Dihydropteroate synthase is a bacterial enzyme of folate synthesis and the target of the sulfonamide antibiotics. Here a nanobody (VHH) is being designed against it.

Target sequence: MDSGAEIINDISGLRFDPELASVAAKTHTPIILMHIRGTPETMQRDVHYDSLFSEIIAYLKESIRRAESAGVDPEQIVVDPGIGFGKTLEDNLNIIKHLPEFRILGKPILLGTSRKTFIGKILDAGPDQRLEGTISSIAIGVLNGAHIIRSHDVLQAKRAIAVADAIRMAEG

Starting nanobody: DVQLQASGGGSVQAGGSLRLSCVASQNIDSFWAMGWYRQVPGSQRERVALIHLGRIRYAGSVEGRFTISRDNAKNSIYLQMNNLKPEDSAVYYCRALRLGSYWGQGTQVTVSS

Predicted complex (target, then binder):
């Protein structure tokens, strides 16, 4: 088991607490920069994007710029498009389907879909009944280039990742 | 859990060549960055060459002289060092990155004038 090394997870992409970048730089701590529309309190009010991917990419590019300007090692920056953070059902589906669009950011991509509302809407299921949807979305995300998976169901996610990686790496 | 074994160091005259190898205990496709760093006594480790998400970058001081490569079948990366200079003398370390960072044991390179 990893020793639980410090990782800074910033859901605001360095907008709520800009000092986190300086802390990460000084401590050589990996940082995850997430896209959110608005704040956690406002993010699902009047959700609208003129161009979903362009807006997320621009947001994350600025977050990356802030981190690197503060001295964060560029190789220790991870980006997260923020499934369920100010997105419609269709937005979340398109993010997963077109995950490779975020490769232009030049950073490892984190995908966190576990038990989220979009799965529940598709399956008409509560959080405890979303396992199959969760592992399906994980497998698709890994095939589409996710480097890190965040999941509640650790064993099931690890097994889904292992199979998805084998498929992704198949030679043919 | 991840083990990296660096080898191929040695002594060489200026202008000579060496090839460093780093073998990983796991499939190297699982890392989003792998590379070579070097350190002289009393200094911080400096990045020499890096493969990051499929893109290769070199320190300015070695560009044109050093070449990093990978062989997925052998779970290995290499550093071909040509036209070596006394300033290249250092302990060379390989590194692999996922969320965590993994370092190999160093291999000494000594370039005599």

The site on the target combines loop residues (E6, I7, H28, T29, P30, D73, G106, K107, P108, H147), helix residues (K26, P74, E75, Q76) and strand residues (V78, I148). Both chains are numbered sequentially, so nanobody positions do not follow a standard antibody scheme. Nothing was measured: all structures and effects on binding are predictions from a model.

Each round applies one or more swaps to the nanobody that is the running best and compares the two. The starting design has no reliably modelled binding position.

## Round 1: R98G

R98G, in CDR3, is expected to enhance affinity. The nanobody now settles into a defined position, with G98 just grazing target P30. So light a contact hardly explains the gain; removing a long, charged side chain may instead let the loop fit. This becomes the running best.

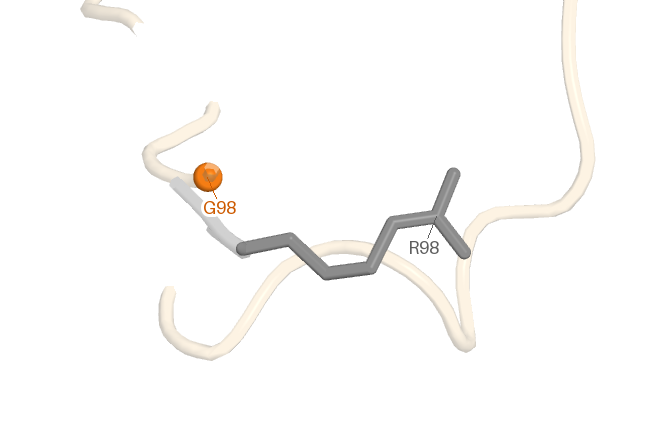
R98G, with no target residue near enough to draw; close-ups show old side chains in gray, new ones in orange and target residues in blue. Throughout, dashed lines are the polar contacts of just the one model drawn; some don't hold up in repeat predictions, and the text doesn't count them.

## Round 2: H52L/L97Y

With H52L/L97Y, the modelled interface deteriorates sharply. H52 in CDR2 and L97 in CDR3 both rested against target E75, and the variant cannot be placed with confidence. Two neighbours of one glutamate change together, so neither can be singled out.

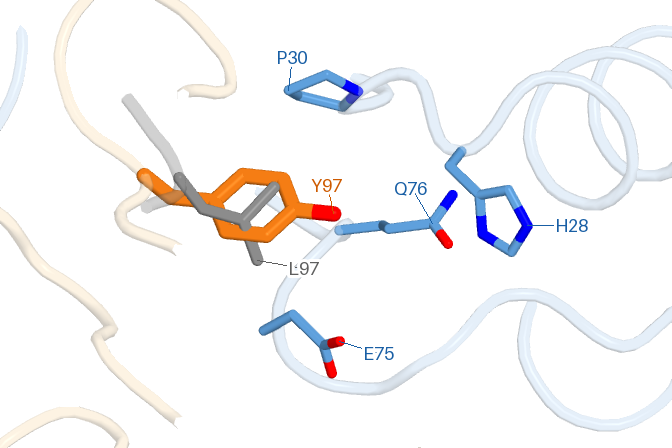
L97Y near target H28, P30, E75 and Q76.

## Round 3: L50Y/R95A/G100F

L50Y/R95A/G100F is expected to reduce affinity. In the running best, L50 of CDR2 lies against target E75. In CDR3, R95 forms salt bridges with target D73 and E75, while G100 skims target G4, E6 and P30. The variant has no dependable pose, perhaps because it loses that charge pairing, perhaps because it must accommodate two new aromatic rings.

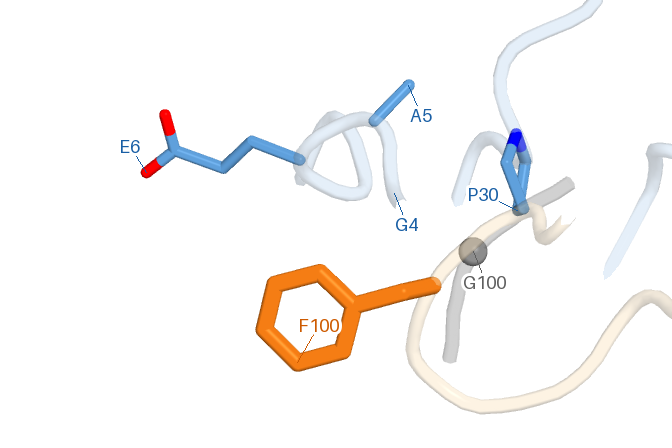
G100F near target G4, A5, E6 and P30.

## Round 4: W32F/A33M

The modelled interface deteriorates with W32F/A33M, both in CDR1. W32 covered a nonpolar patch of target P30, V78, P108 and I148 and hydrogen-bonded to the backbone of target E75, which A33 only brushed. The placement is now uncertain. Phenylalanine is smaller than tryptophan and lacks its ring NH, a plausible cost, though methionine could also crowd the site.

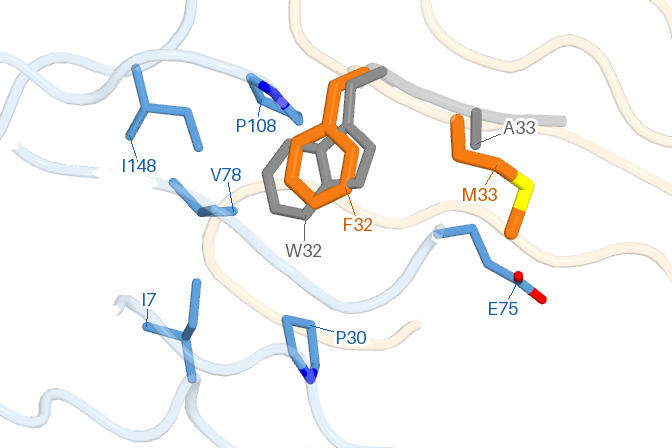
W32F/A33M among target I7, P30, E75, V78, P108 and I148.

## Round 5: A33V/R95K

A33V/R95K is expected to reduce affinity greatly. No reliable pose remains. Lysine keeps the charge with which R95 paired with target D73 and E75, but has less reach and fewer hydrogen-bond donors. Valine adds a branch beside target E75. Either could be responsible, and even conservative swaps can be costly.

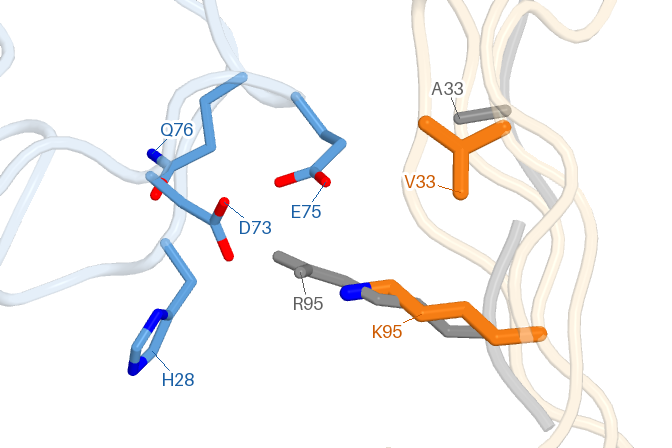
A33V/R95K near target H28, D73, E75 and Q76.

## Round 6: W32Y/L53E

W32Y/L53E makes the modelled interface deteriorate severely. The model no longer finds a convincing position. Tyrosine may not reproduce the broad coverage W32 gave the target's nonpolar patch. In CDR2, L53 nestled against target K107, P108 and H147; glutamate might in principle pair with the lysine, but it puts a charge where a nonpolar side chain fitted.

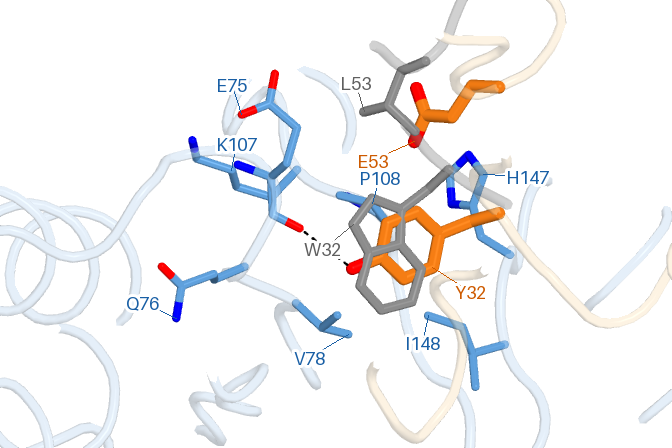
W32Y/L53E near target E75, V78, K107, P108, H147 and I148.

## Round 7: H52L

On its own, H52L is expected to reduce affinity greatly. Histidine lay against target E75, and with leucine the pose becomes uncertain. In this background, then, the swap alone suffices for a loss like that of round 2. The contacts do not reveal why.

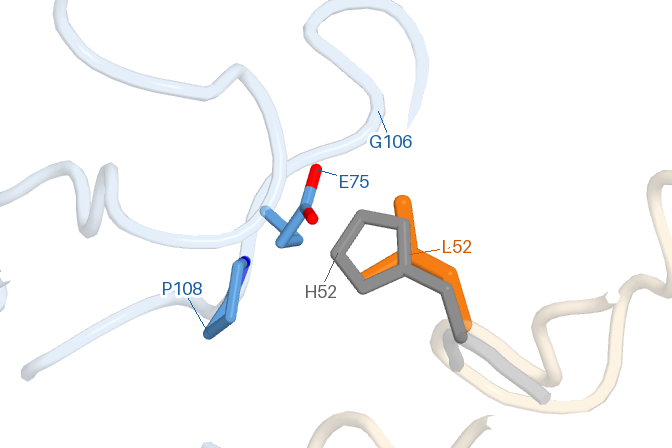
H52L near target E75, G106 and P108.

## Round 8: L53H/L97Y/G100L

The modelled interface deteriorates steeply with L53H/L97Y/G100L. The variant lacks a trustworthy pose. Histidine brings a polar ring to the spot where L53 met target K107, P108 and H147, while both CDR3 swaps add bulk, near target E75 and P30 respectively. Their effects cannot be separated.

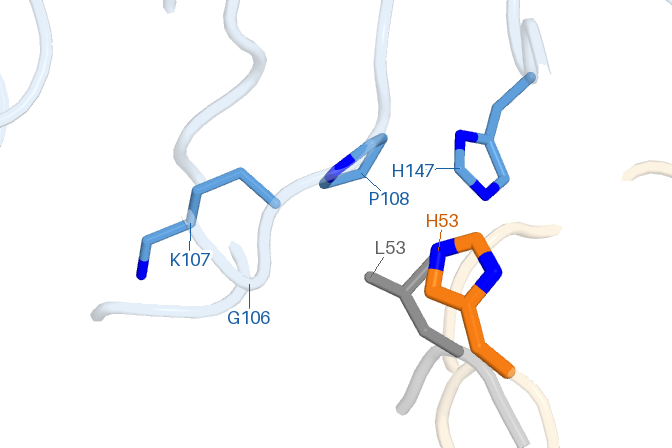
L53H, laid onto the earlier design's pose, near target G106, K107, P108 and H147.

## Round 9: R57K/L97Y/G100P

R57K/L97Y/G100P is expected to enhance affinity. The nanobody shifts on the target. In CDR2, R57 had no lasting contact, whereas K57 forms a salt bridge with target E75. Y97 keeps leucine's contact with target E75, adds Q76 and hydrogen-bonds to D73, a good use of a hydroxyl-bearing ring on an acidic surface. P100 only grazes target S3, but may stiffen CDR3.

Nearby, the nanobody's L99 gains nonpolar contacts with target I7, P30 and I148. In exchange, R95 loses its salt bridges and framework Y37 its hydrogen bond to target E75. The three swaps share the credit and enter the running best together.

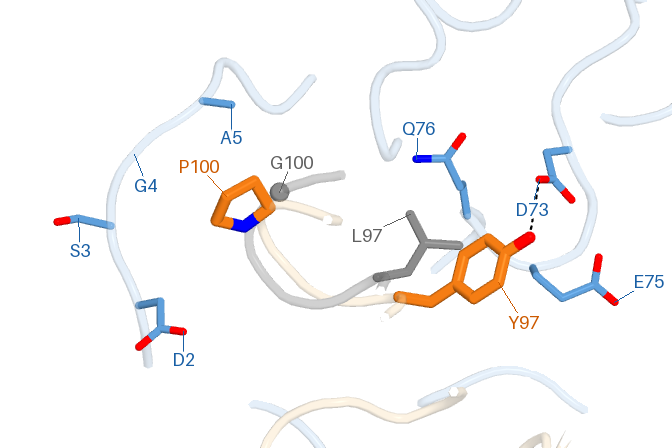
L97Y/G100P near target S3, G4, D73, E75 and Q76.

## Round 10: S30K/L53F

A large drop in affinity is expected from S30K/L53F. Position 30 in CDR1 makes no lasting contact with either side chain, and F53 meets target K107, P108 and H147 just as leucine did. The contacts therefore leave the loss unexplained, although the larger, rigid ring may fit less well.

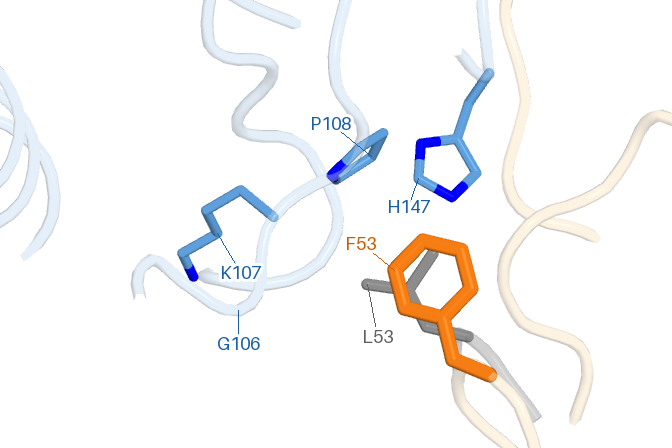
L53F near target G106, K107, P108 and H147.

## Round 11: H52L/Y102F

With H52L/Y102F, the modelled interface deteriorates badly. L52 gives up histidine's contact with target E75 and merely brushes G106, and the nanobody's K57 loses its salt bridge to target E75. In CDR3, F102 drops a faint contact with target D2. The weakened hold on the glutamate seems the likelier cause.

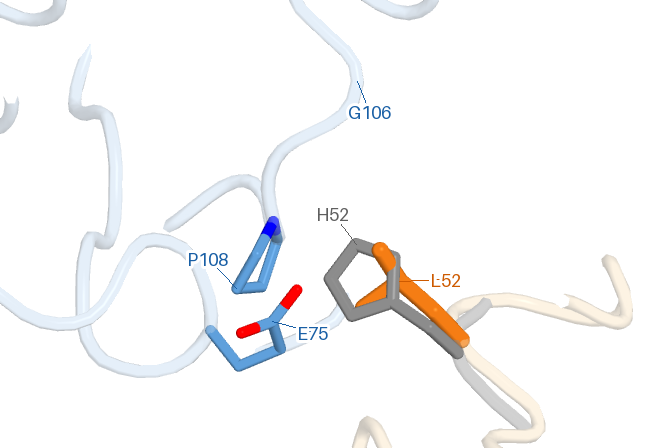
H52L near target E75, G106 and P108.

## Round 12: L50I/R95L

The modelled interface improves with L50I/R95L. Isoleucine keeps leucine's contact with target E75. R95 had been left only skimming target Q76, so there was little to lose, and L95 makes no lasting contact.

The gain seems to come through another shift in pose: the nanobody's W32 takes over target P30 from L99, A33 closes on target E75, and Y37 hydrogen-bonds to target D73. Both swaps are carried forward.

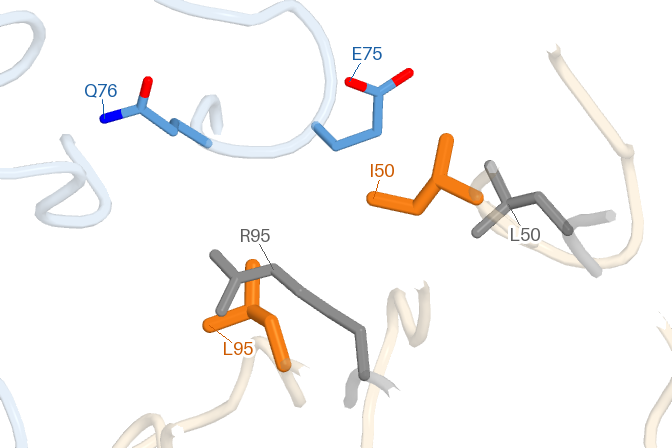
L50I/R95L near target E75 and Q76.

## Round 13: W32S/L53V/S101R

W32S/L53V/S101R is expected to reduce affinity drastically. The model cannot settle on a placement. Serine removes the large ring from the target's nonpolar patch, and valine shortens the side chain facing target K107, P108 and H147. S101 in CDR3 had made a main-chain hydrogen bond with target A5. Lost nonpolar packing is a likely explanation, though no swap is isolated.

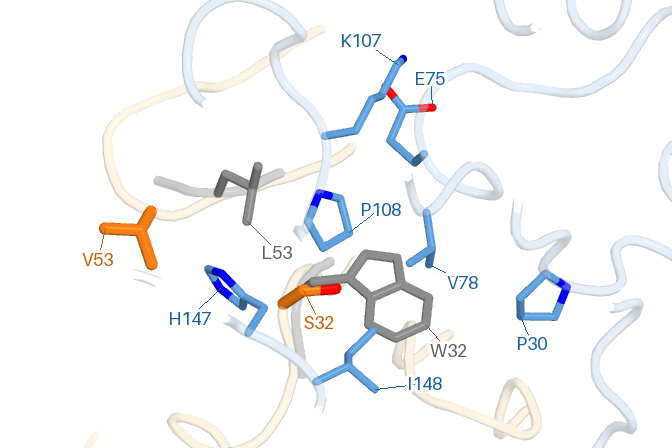
W32S/L53V, laid onto the earlier design's pose, near target P30, V78, K107, P108, H147 and I148.

## Round 14: H52L

This time H52L leaves expected affinity about unchanged. Leucine holds the contact with target E75 that histidine made. The nanobody's Y37 gains a hydrogen bond to that glutamate, while A33 loses its contact and K57 its salt bridge, changes that may roughly cancel. The running best keeps histidine, but the contrast with round 7 shows how much a swap depends on its background.

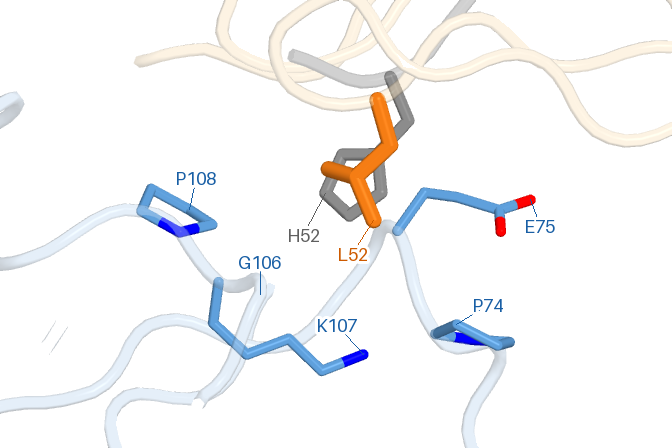
H52L near target P74, E75, G106, K107 and P108.

## Round 15: Y97K/P100L

Y97K/P100L causes the modelled interface to deteriorate dramatically. Y97 spanned target P30, E75 and Q76, and P100 sat against target G4; without them the pose is unresolved. Lysine suits an acidic surface in charge but offers no ring to pack with, and leucine removes proline's restraint on the loop. Either may matter.

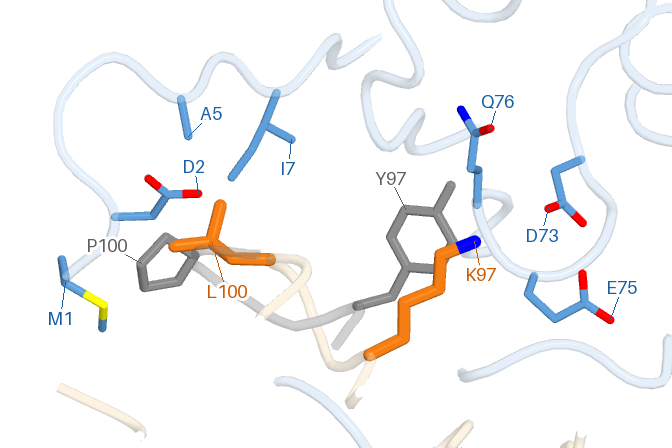
Y97K/P100L near target A5, I7, D73, E75 and Q76.

## Round 16: I50G/H52L

I50G/H52L is expected to enhance affinity. G50 retains only a trace of isoleucine's contact with target E75, but L52 reaches target P74 and P108 as well as E75. The framework joins in: Y37 and R47 lie against target D73, and R45 makes a backbone hydrogen bond with target H28. The nanobody's K57 loses its salt bridge.

H52L alone was neutral on the same running best, so the gain needs G50, by itself or in partnership with leucine. Removing a side chain probably lets this face of the nanobody draw closer. The pair is kept.

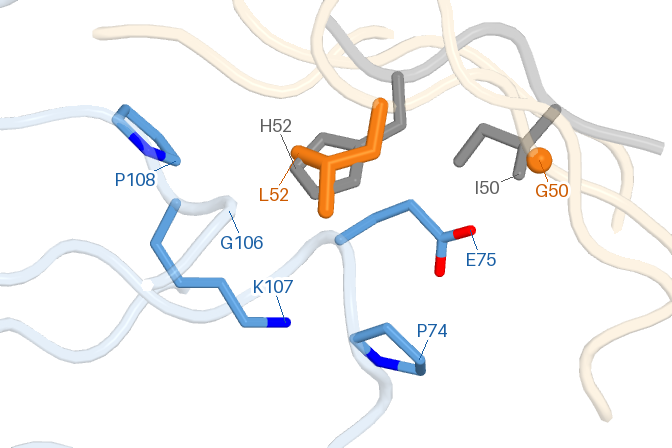
I50G/H52L near target P74, E75, G106, K107 and P108.

## Round 17: R55T/L95R

With R55T/L95R, the modelled interface improves. In CDR2, R55 had touched target G106 and hydrogen-bonded to its backbone, while T55 makes no lasting contact. Arginine returns to position 95, where leucine was idle, and hydrogen-bonds to the backbone of target H28 as the nanobody's Y97 loses its own bond there.

Arginine's reach thus finds a different use from its earlier salt bridges. The contacts alone do not account for the net gain, and both swaps join the running best.

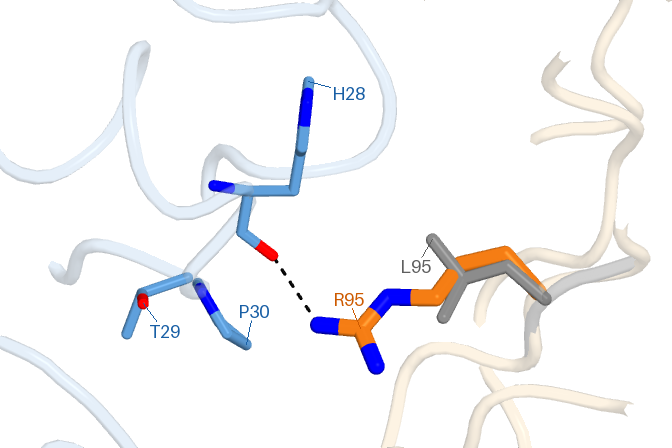
L95R near target H28, T29 and P30.

## Round 18: L52H/P100R/S101G

L52H/P100R/S101G is expected to reduce affinity substantially. H52 keeps target E75 but loses leucine's contact with P74. CDR3 gains contacts: R100 lies against target E6, G101 and L99 form main-chain hydrogen bonds with target G4 and I7 respectively, and R95 pairs with target E75.

However, framework Y37 leaves target H28 and D73, and R45 loses its bond to target H28. The new contacts apparently do not make up for these losses, and the running best stands.

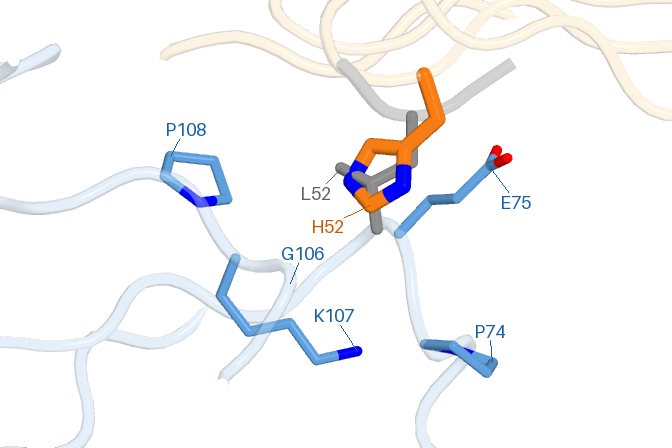
L52H near target P74, E75, G106, K107 and P108.

## What the target wants

The best design overall comes from round 17. It has a confidently modelled interface and is expected to bind far better than the start. It carries I50G's end result, L50G relative to the start, along with H52L, R55T, R57K, L97Y, R98G and G100P.

Final nanobody: DVQLQASGGGSVQAGGSLRLSCVASQNIDSFWAMGWYRQVPGSQRERVAGILLGTIKYAGSVEGRFTISRDNAKNSIYLQMNNLKPEDSAVYYCRAYGLPSYWGQGTQVTVSS

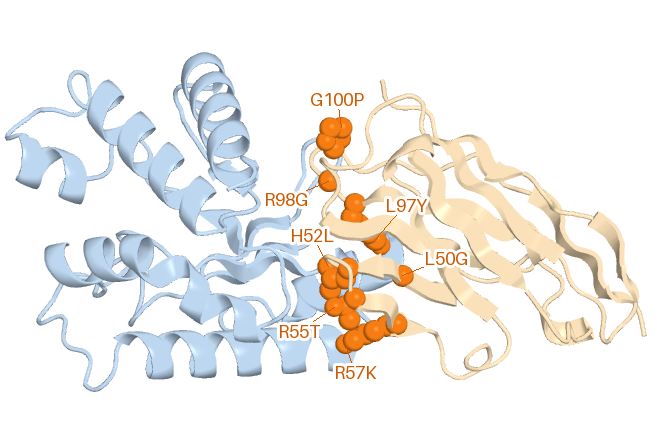
The final complex, with the target in pale blue, the nanobody in pale orange and side chains that differ from the start as orange spheres.

The predictions favor two nonpolar anchors on the nanobody: tryptophan at 32, covering target P30, V78, P108 and I148 and bonding to the E75 backbone, and leucine at 53, against target K107, P108 and H147. Every variant that replaced either fared worse, though always alongside other swaps. L99 adds a nonpolar contact with target I7.

Around target D73 to Q76, they favor close packing with polar partners. The nanobody's Y37 hydrogen-bonds to target D73, R47 forms a salt bridge with target E75, and A33, L52 and Y97 surround that glutamate. Leucine at 52 helps only in the design that also has glycine at 50. Target H28 is held by the nanobody's R95 and framework Y37, R45 and W103, while CDR3 does best with glycine at 98 and proline at 100.

The predictions argue against smaller side chains at nanobody position 32, polar or differently sized ones at 53, extra bulk at 33, and trading the framework's hold on target H28 and D73 for contacts near the target's N-terminus.